The target is a thioredoxin from an unclassified Candidatus Fermentibacteria: MALRKISGKELPAVTAVTDRFSLVDFSATWCGPCKMLHPVLEQVSGEMPDWDFYEIDIDQNQSEAAQYGIRGVPTLIVFKGGKEIDRLVGFRDKPSLLTQLQAIAFSAP

The starting binder is an antibody Fv: VH: QVQLQESGPGLVKPSETLSLTCTVSGYIDDEEDHWNWIRQPFGKGLEWMGYINYDGNAIFNPSLKNRVTISRDTSKNQFSLKLSSVTAADTAVYYCARPDPDVGFAYWGQGTTVTVSS VL: DIQMTQSPSSLSASVGDRVTITCRASQDIFGQVNWYQQKPGKAPKLLIYYFNKLASGVPSRFSGSGSGTDYTFTISSLQPEDIATYFCQQGNWMPSTFGGGTKLEIK

In silico complex, binder last:
Amino acid sequence: MALRKISGKELPAVTAVTDRFSLVDFSATWCGPCKMLHPVLEQVSGEMPDWDFYEIDIDQNQSEAAQYGIRGVPTLIVFKGGKEIDRLVGFRDKPSLLTQLQAIAFSAP
Amino acid sequence: QVQLQESGPGLVKPSETLSLTCTVSGYIDDEEDHWNWIRQPFGKGLEWMGYINYDGNAIFNPSLKNRVTISRDTSKNQFSLKLSSVTAADTAVYYCARPDPDVGFAYWGQGTTVTVSS
Amino acid sequence: DIQMTQSPSSLSASVGDRVTITCRASQDIFGQVNWYQQKPGKAPKLLIYYFNKLASGVPSRFSGSGSGTDYTFTISSLQPEDIATYFCQQGNWMPSTFGGGTKLEIK
């Protein structure tokens, strides 16, 4: 499943699911590393069908970016049951991202 | 190859509005591109002034936000800078610039000097 | 705003020397630093992006490194054509900001 673009208003509802992990990519259109990461996230989402993948534009959702303490882009936040499990900042290639997300899922409660 | 060229008057009187145009030519294959204005006072560092993107959304440097307007004319592949209420401190070389989507500012115009003087 | 403190402000070195220029960011910029070369009367030219990636056509004697708040630009063996002013720039958060520059001269 490809990245689904959402607004900050949608974030609480889509991340509240208790039986799935959600990854939210906080991104900006001026962000070069965000553009490098986008095709990586598309590929990862296809290999992790148990997860939901979302994208939020920080310039259109400034209050939510501040609320979640976004200090750089891209920032990937992993949610389960409405709780932040972990976050990753900056670009990483597909093997690294898969390894990191699998480790996060293994260590989650 | 993307090419950028600044144009506009080189001399502006204090309290007036500085107005510059950047003409873009060559192939543009990313609709999320951002067109920037960056200035450099003589012998000093670079100051980012703001950008306008493909959708017409603009962000300005907060230090200049009350005086800066950036607009675009997509029919002419141009974008423009207006800086109001200029003083001698606004004397600088003005550049338009554009990132490569995955890299920093890869494309710069030649620069145009604007002097603010009576 | 994220401040970029660049040092040194000027530097004299000999052909063949290793040259090192540093930038310190006022907060973590997660590798989102770019380095530019500017020759007198010309626009800046991008050399390094995303802290250590070489821009197209740039000689391999130029390199970048760093993490967190501390970033370094290196010329491994200075050439006469490398006389220029060098700037760092952060792209992590708007407004984008530049270091004050390092004027490089040949002895």
């Amino acid at each position: 499943m490809a990245l689904r673009k959402i607004s900050g208003k949608e974030l609480p509802a889509v991340t509240a699911v208790t039986d799935r992990f959600s990854l939210v990519d906080f991104s900006a259109t001026w962000c070069g590393p965000c553009k490098m990461l986008h095709p990586v996230l598309e590929q990862v989402s296809g290999e992790m069908p148990d997860w939901d993948f979302y994208e939020i534009d920080i310039d259109q959702n400034q209050s939510e970016a501040a609320q979640y303490g976004i200090r750089g882009v891209p920032t990937l936040i992993v949610f389960k049951g409405g709780k932040e499990i972990d976050r990753l900042v900056g670009f990483r290639d597909k093997p690294s991202l898969l390894t990191q997300l699998q480790a996060i899922a293994f260590s989650a409660p | 190859q993307v090419q950028l060229q600044e144009s506009g008057p080189g001399l502006v009187k204090p309290s007036e509005t500085l107005s510059l145009t950047c003409t873009v030519s060559g192939y543009i294959d990313d609709e999320e591109d951002h067109w920037n204005w960056i200035r450099q006072p003589f012998g000093k560092g670079l100051e980012w002034m703001g950008y306008i993107n493909y959708d017409g959304n603009a962000i300005f440097n907060p230090s200049l936000k009350n005086r800066v307007t950036i607009s675009r004319d997509t029919s002419k592949n141009q974008f423009s800078l207006k800086l109001s209420s200029v003083t001698a401190a606004d004397t600088a070389v003005y550049y338009c610039a554009r990132p490569d989507p995955d890299v920093g500012f890869a494309y710069w115009g030649q620069g145009t000097t604007v002097t603010v003087s009576s | 705003d994220i401040q970029m403190t660049q040092s040194p402000s000027s530097l004299s070195a000999s052909v063949g020397d290793r040259v090192t220029i540093t930038c310190r960011a006022s907060q973590d910029i997660f590798g989102q630093v770019n380095w530019y070369q500017q020759k007198p009367g010309k626009a800046p030219k991008l050399l390094i992006y995303y802290f250590n990636k070489l821009a197209s056509g740039v000689p391999s004697r130029f390199s970048g490194s760093g993490s967190g708040t501390d970033y370094t630009f290196t010329i491994s063996s200075l050439q006469p054509e490398d006389i220029a002013t060098y700037f760092c720039q952060q792209g992590n958060w708007m407004p984008s900001t530049f270091g004050g520059g390092t004027k490089l001269e040949i002895k």

The site centres on the target's Trp30 loop and the adjoining helix, which carries Pro33, Lys35 and Met36. Around them lie loops at Ile58 to Gln60 and Ile70 to Val73, and the stretch from Val89 to Phe91. Binder residues are labelled heavy or light and numbered sequentially along each chain, without an antibody numbering scheme. Every structure and every change in binding here is computed, and none is measured.

## Variant 1: heavy 55

Where does heavy D55E stand relative to the starting design, our running best?

Result: far behind, as predicted. Heavy Asp55, in CDR-H2, has no lasting contact with the target, and Glu keeps its charge while adding one methylene. Yet the variant cannot be placed reliably on the target. The contacts do not explain the drop, and the edit is dropped.

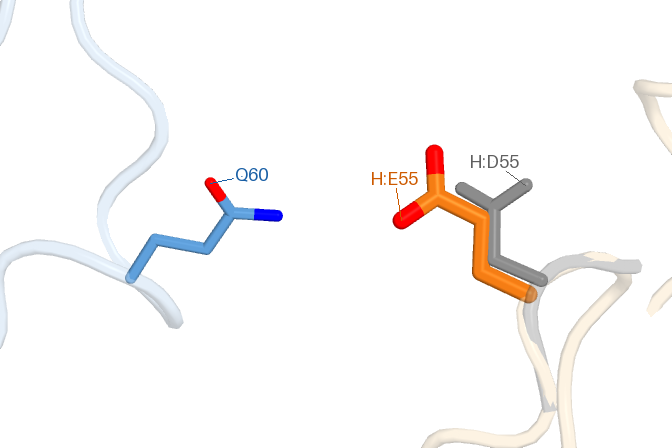
Heavy D55E near target Gln60, with the old side chain gray, the new one orange and target residues blue. Dashes in these pictures mark polar contacts in a single prediction; the text follows the consensus of the predictions, so the two can differ.

## Variant 2: heavy 102

Is heavy D102Y a gain, a loss or a wash?

Result: a predicted wash. In CDR-H3, heavy Asp102 rests against target Met36, and Tyr reaches Lys35 as well. Meanwhile light Tyr50 loses its hydrogen bond to the backbone of target Phe91. The two changes may offset each other, and Asp stays.

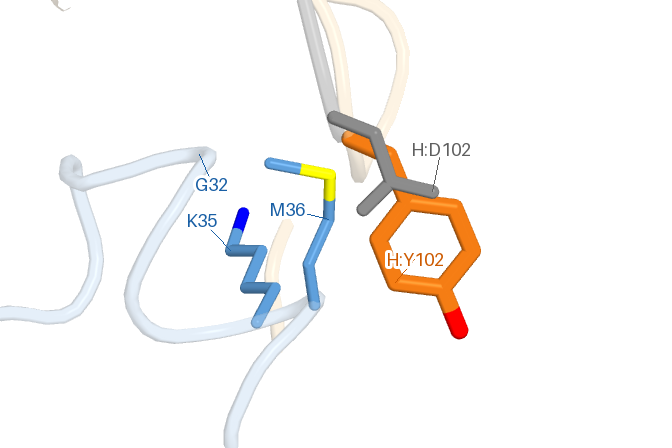
Heavy D102Y with target Gly32, Lys35 and Met36.

## Variant 3: light 50 and 91

What does light Y50F/G91M do to the interaction?

Result: it is predicted to loosen it. Light Tyr50, in CDR-L2, covers target Pro33, Met36 and Phe91, while light Gly91, in CDR-L3, only grazes target Trp30. The variant has no dependable bound structure. Removing the hydroxyl could cost a hydrogen bond, and Met could crowd the space Gly leaves, but we cannot separate the two. Neither is kept.

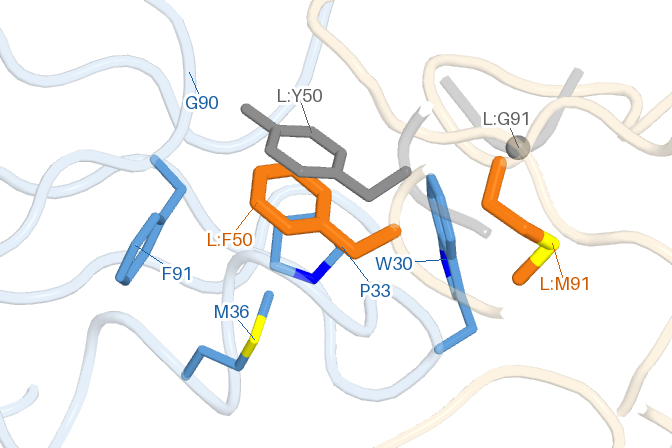
Light Y50F/G91M with target Trp30, Pro33, Met36, Gly90 and Phe91.

## Variant 4: heavy 54 and light 94

Is the binder weaker or stronger with heavy Y54F/light M94L?

Result: stronger, by prediction. Heavy 54, in CDR-H2, makes no persistent target contact as Tyr or Phe. Light 94, in CDR-L3, lies against target Trp30 as either Met or Leu. The less flexible Leu may suit that indole ring, though the contacts are unchanged and neither edit is tested alone. Both enter the running best.

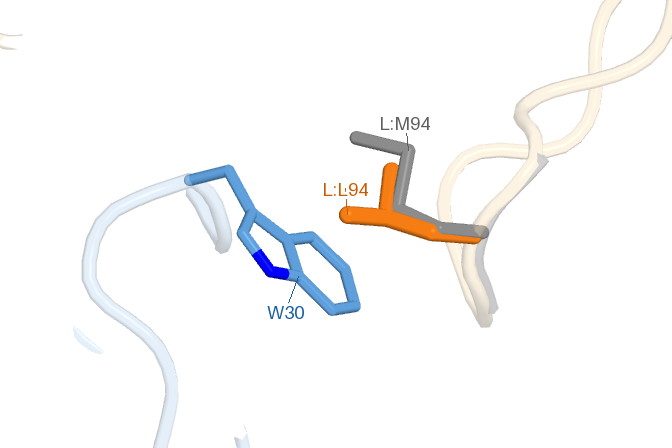
Light M94L beside target Trp30.

## Variant 5: heavy 102 and light 93

Where does heavy D102K/light W93Y stand against the running best?

Result: far behind in predicted binding. Light Trp93, in CDR-L3, spans target Ile58, Ile70, Arg71 and Gly72, and Tyr offers a smaller, more polar ring. Heavy Lys102 reverses a charge beside target Met36, near the positive Lys35. Either could hurt, and the modelled complex is too uncertain to say which. Both are discarded.

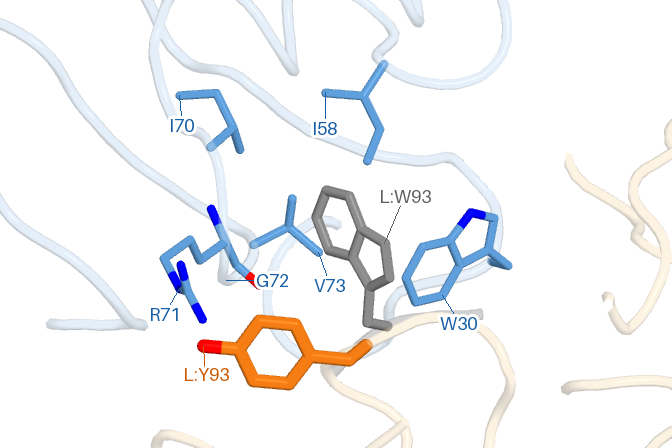
Light W93Y with target Trp30, Ile58 and Ile70 to Val73.

## Variant 6: light 92

Gain, loss or wash for light N92F?

Result: a predicted gain. Light Asn92, in CDR-L3, hydrogen-bonds to the backbone of target Arg71. Phe instead lies across target Gly72, Val73 and Val89, and its own backbone bonds to that of Val73. Covering this nonpolar patch plausibly outweighs the lost bond.

Elsewhere, light Phe30 shifts from target Gly72 to Gly90, heavy Tyr51 gains a hydrogen bond to target Asp59, and heavy His34 loses one to target Thr29. The edit is carried forward.

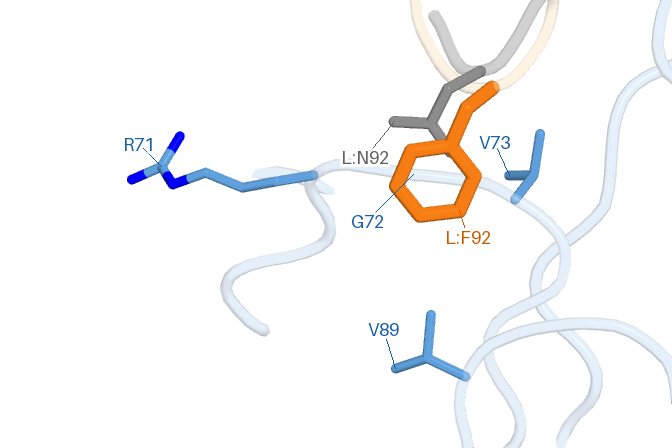
Light N92F with target Arg71, Gly72, Val73 and Val89.

## Variant 7: light 50

How does light Y50E affect the interaction?

Result: it is expected to loosen it greatly. Light Tyr50 sits on target Pro33, Met36 and Phe91, all nonpolar. With Glu, no trustworthy binding arrangement emerges. A likely reason is that a carboxylate would shed water here without finding a compensating partner. Tyr stays.

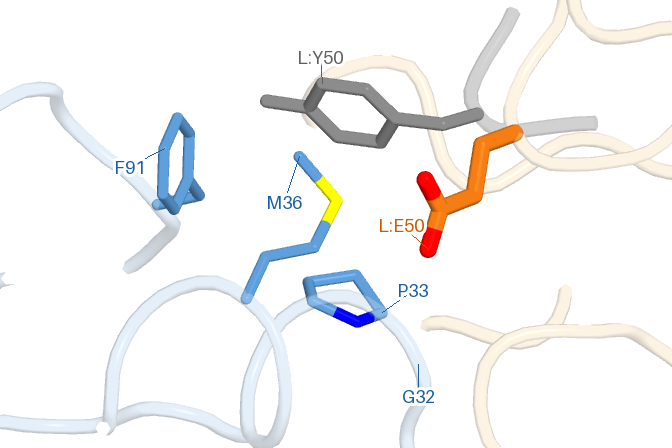
Light Y50E with target Gly32, Pro33, Met36 and Phe91.

## Variant 8: heavy 55 and 59

Weaker or stronger with heavy D55E/I59N?

Result: neither, in the prediction. Heavy Glu55 reaches target Gln60 with a hydrogen bond that Asp lacked, and heavy His34 regains its bond to target Thr29. But where heavy Ile59, also in CDR-H2, leaned on target Asp59, Asn only brushes Asp59 and Gln62. Neither edit is kept. Notice that D55E, so costly in variant 1, is tolerated in this setting.

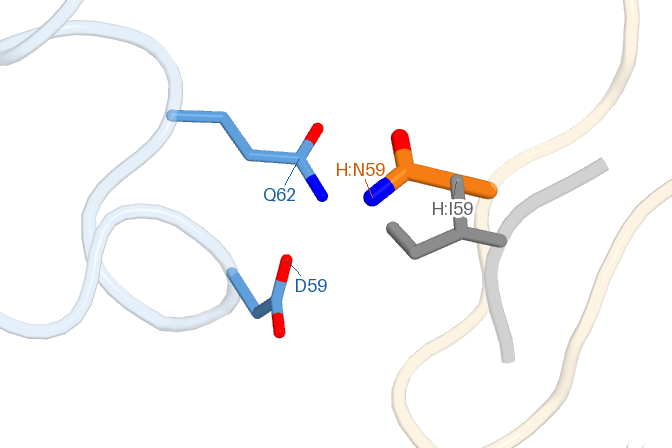
Heavy I59N with target Asp59 and Gln62.

## Variant 9: light 93

How does light W93F compare with the running best?

Result: about level in predicted binding. Phe preserves the contacts of light Trp93 with target Ile58, Ile70, Arg71 and Gly72, although heavy Asp102 slips off target Met36. A nonpolar aromatic ring seems sufficient here, even without the indole nitrogen. With nothing gained, Trp remains.

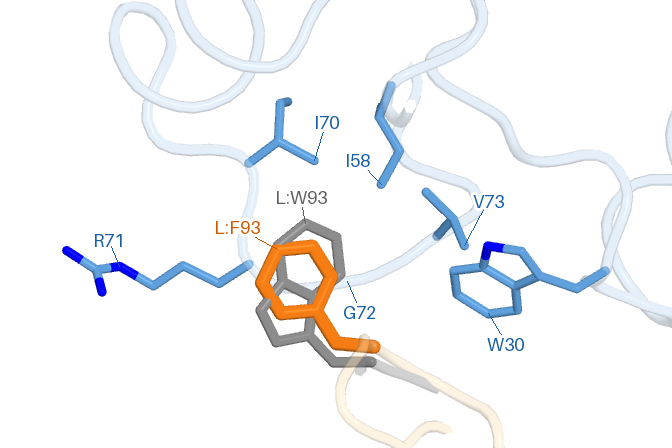
Light W93F with target Trp30, Ile58 and Ile70 to Val73.

## Variant 10: light 92

Does light F92M bring a gain, a loss or a wash?

Result: a predicted loss. Met keeps the backbone bond to target Val73 and still touches Gly72, but gives up the ring's packing against Val73 and Val89. A slender, flexible chain probably fills this patch less well, so light Phe92 stays.

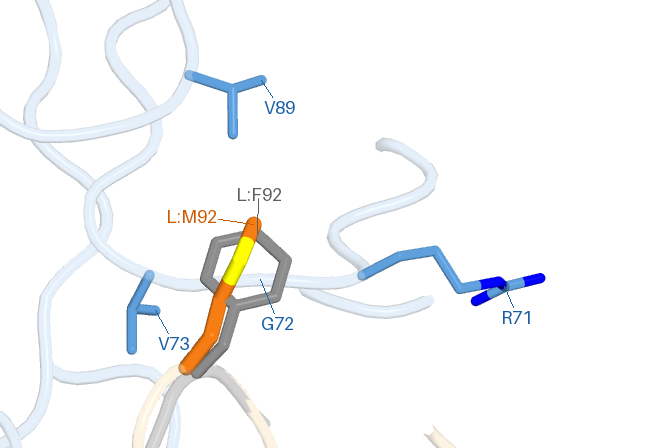
Light F92M with target Arg71, Gly72, Val73 and Val89.

## Variant 11: heavy 51

What happens to the interaction with heavy Y51M?

Result: it is predicted to tighten. Heavy Tyr51, in CDR-H2, touches target Trp30 and hydrogen-bonds to target Asp59. Met keeps only the Trp30 contact, while heavy Asp55 picks up a bond to target Gln60. Perhaps the pliable Met fits the indole better; the hydroxyl's bond is evidently dispensable. This becomes the running best.

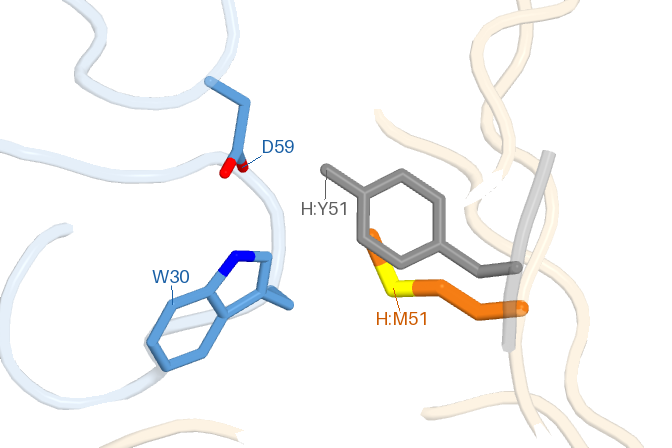
Heavy Y51M with target Trp30 and Asp59.

## Variant 12: heavy 34 and light 93

Does heavy H34Y/light W93Y make the binder weaker or stronger?

Result: much weaker, as modelled. In CDR-H1, heavy Tyr34 keeps the contact His had with target Trp30 and adds a hydrogen bond to target Asp59. Light Trp93, by now touching target Trp30 as well as Ile58 and Ile70 to Gly72, gives way to a Tyr that holds only Arg71. Heavy Asp55 also loses its bond to target Gln60.

Since Phe was tolerated at light 93, the hydroxyl may be unwelcome there, although the heavy edit could contribute. Neither is kept.

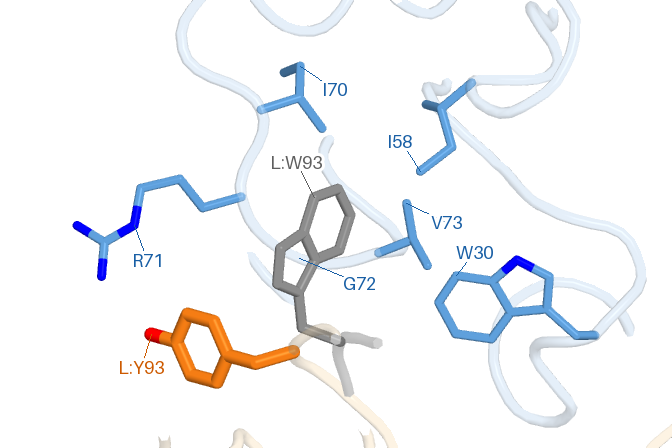
Light W93Y with target Trp30, Ile58 and Ile70 to Val73.

## Variant 13: light 32 and 96

Where does light Q32T/S96F stand relative to the running best?

Result: ahead, by prediction. In CDR-L1, light Thr32 stays against target Pro33 but lacks Gln's hydrogen bond to the backbone of target Val73. In CDR-L3, light Ser96 had no regular target contact, whereas Phe reaches Trp30. The bond from heavy Asp55 to target Gln60 disappears. Enclosing Trp30 more fully may outweigh both lost bonds, but the credit belongs to the pair, and both are carried forward.

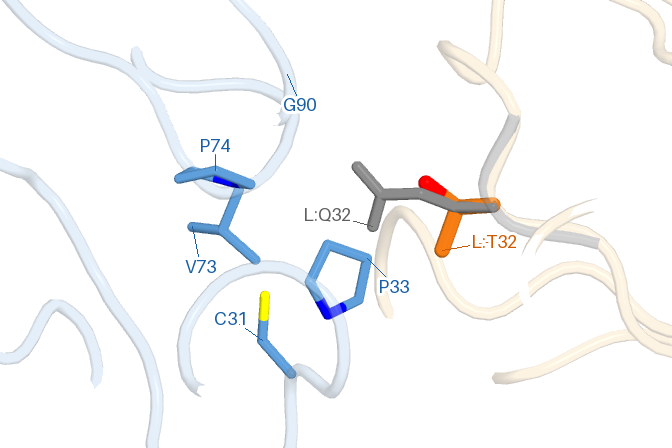
Light Q32T with target Cys31, Pro33, Val73, Pro74 and Gly90.

## Variant 14: light 50 and 92

Is light Y50L/F92L a gain, a loss or a wash?

Result: a computed wash. Light Leu50 covers target Pro33, Met36 and Phe91 as Tyr did, suggesting that nonpolar bulk is what this patch needs. Light Leu92 keeps target Gly72 and the backbone bond to Val73, but loses Phe's packing with Val73 and Val89.

Light Tyr49 newly meets target Met36, while heavy Ile59, heavy Asp102 and light Phe30 let go of target Asp59, Lys35 and Gly90, respectively. One edit may mask the other, and the running best stands.

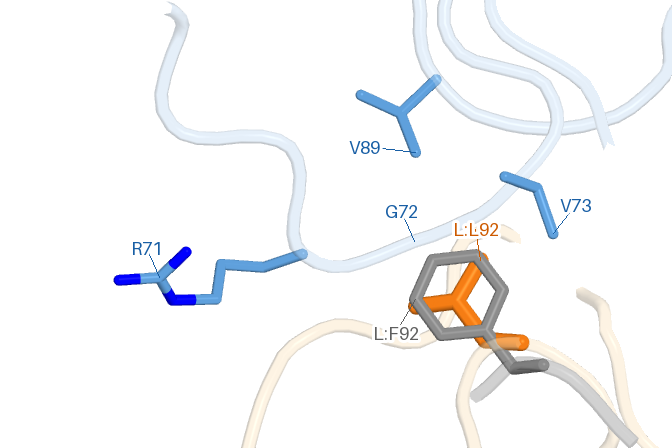
Light F92L with target Arg71, Gly72, Val73 and Val89.

## Variant 15: heavy 34 and light 93

What does heavy H34T/light W93L do to the interaction?

Result: it loosens it sharply in the prediction. Heavy Thr34 touches target Trp30, as His did. Light Leu93 retains only target Arg71, abandoning Trp30, Ile58, Ile70 and Gly72. Leu may lack the breadth of a ring needed to span them, though the edits are not separated. Both are set aside.

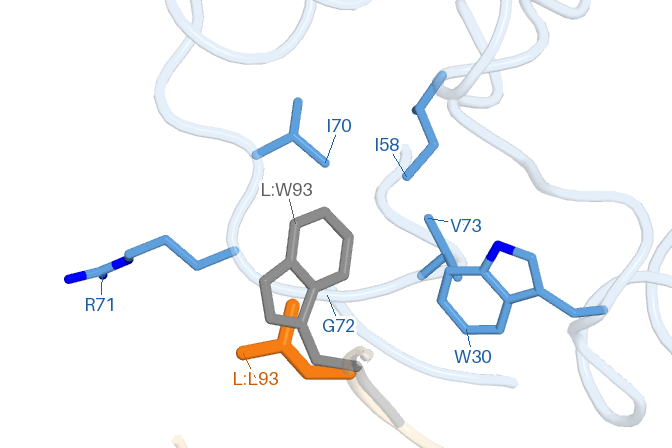
Light W93L with target Trp30, Ile58 and Ile70 to Val73.

## Variant 16: light 30 and 96

Weaker or stronger with light F30N/F96Y?

Result: predicted to be far weaker. Light Phe30, in CDR-L1, lies over target Val89 and Gly90. Asn keeps the Gly90 contact and hydrogen-bonds to the backbone of target Val89 and Phe91. Light Tyr96 stays against target Trp30 and adds a bond to its backbone. Heavy Glu32 gains a salt bridge to target Lys35, while light Trp93 loses touch with Trp30.

The new polar contacts probably fail to repay the cost of shedding water and losing nonpolar packing. We cannot assign the loss to one edit, and neither is kept.

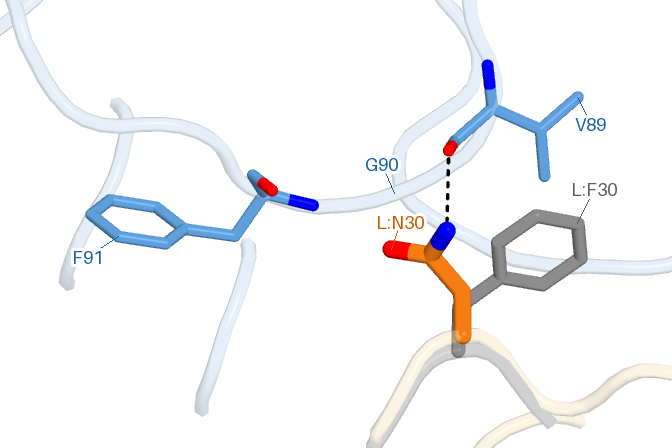
Light F30N with target Val89, Gly90 and Phe91.

## Variant 17: light 30

How does light F30L compare with the running best?

Result: behind in predicted binding. Leu keeps target Val89 but loses Gly90. Light Phe92 also loses its packing with target Val73 and Val89, along with its backbone bond. Heavy Asp55 bonds to target Gln60 and light Trp93 reaches target Val73, apparently without making up the difference. The ring of light Phe30 may help seat light Phe92, and it stays.

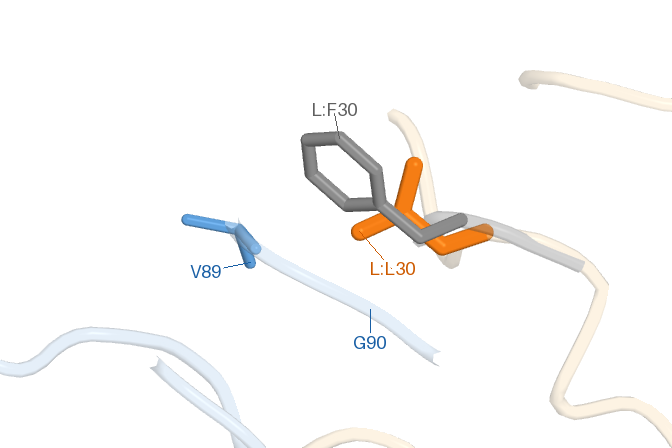
Light F30L with target Val89 and Gly90.

## Variant 18: heavy 57

Gain, loss or wash for heavy N57L?

Result: a predicted wash. Heavy Asn57, in CDR-H2, only skims target Gln60, while Leu settles against target Asp59. A charged surface residue probably offers a nonpolar side chain little reward, and the edit is not kept.

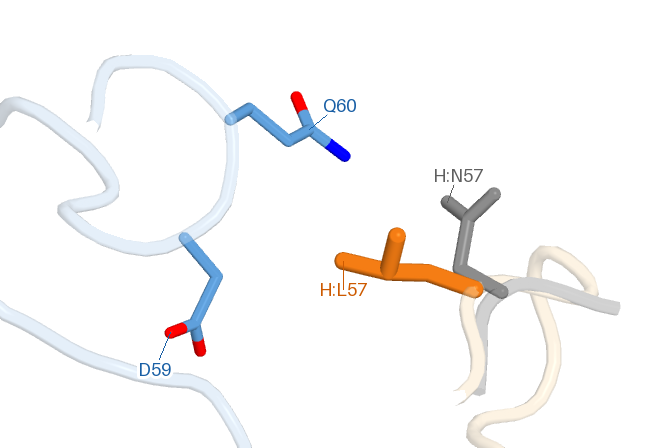
Heavy N57L with target Asp59 and Gln60.

## The overall best

Variant 13 is the best design, carrying heavy Y51M/Y54F and light Q32T/N92F/M94L/S96F. It is predicted to bind far better than the start, with a confidently modelled interface.

Its sequence is: VH: QVQLQESGPGLVKPSETLSLTCTVSGYIDDEEDHWNWIRQPFGKGLEWMGMINFDGNAIFNPSLKNRVTISRDTSKNQFSLKLSSVTAADTAVYYCARPDPDVGFAYWGQGTTVTVSS VL: DIQMTQSPSSLSASVGDRVTITCRASQDIFGTVNWYQQKPGKAPKLLIYYFNKLASGVPSRFSGSGSGTDYTFTISSLQPEDIATYFCQQGFWLPFTFGGGTKLEIK

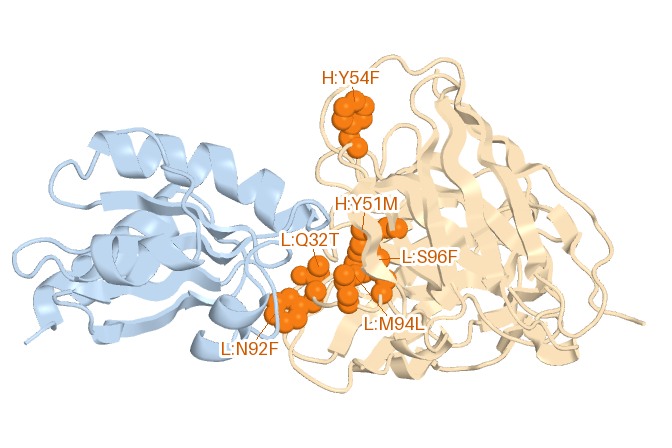
The whole final complex, with the target pale blue, the binder pale orange and side chains that differ from the start as orange spheres.

## What this target wants

The predictions favor a largely nonpolar enclosure for target Trp30, built from heavy His34 and Met51 and light Trp93, Leu94 and Phe96. They favor Trp or Phe at light 93, spanning target Ile58 and Ile70 to Gly72. Phe is preferred at light 92 and light 30, covering target Gly72, Val73, Val89 and Gly90 between them. Light 50 suits Tyr, or possibly Leu, over target Pro33, Met36 and Phe91, with light Thr32 alongside Pro33. The extra contacts tried at heavy 57 and 102 bring no predicted benefit.

The predictions argue against Glu at light 50, Met at light 92 and Leu at light 30. Tyr or Leu at light 93 and polar replacements at light 30 and 96 also look risky, though each is seen only in combination. Above all, they favor keeping the nonpolar patches covered over trading that coverage for additional hydrogen bonds.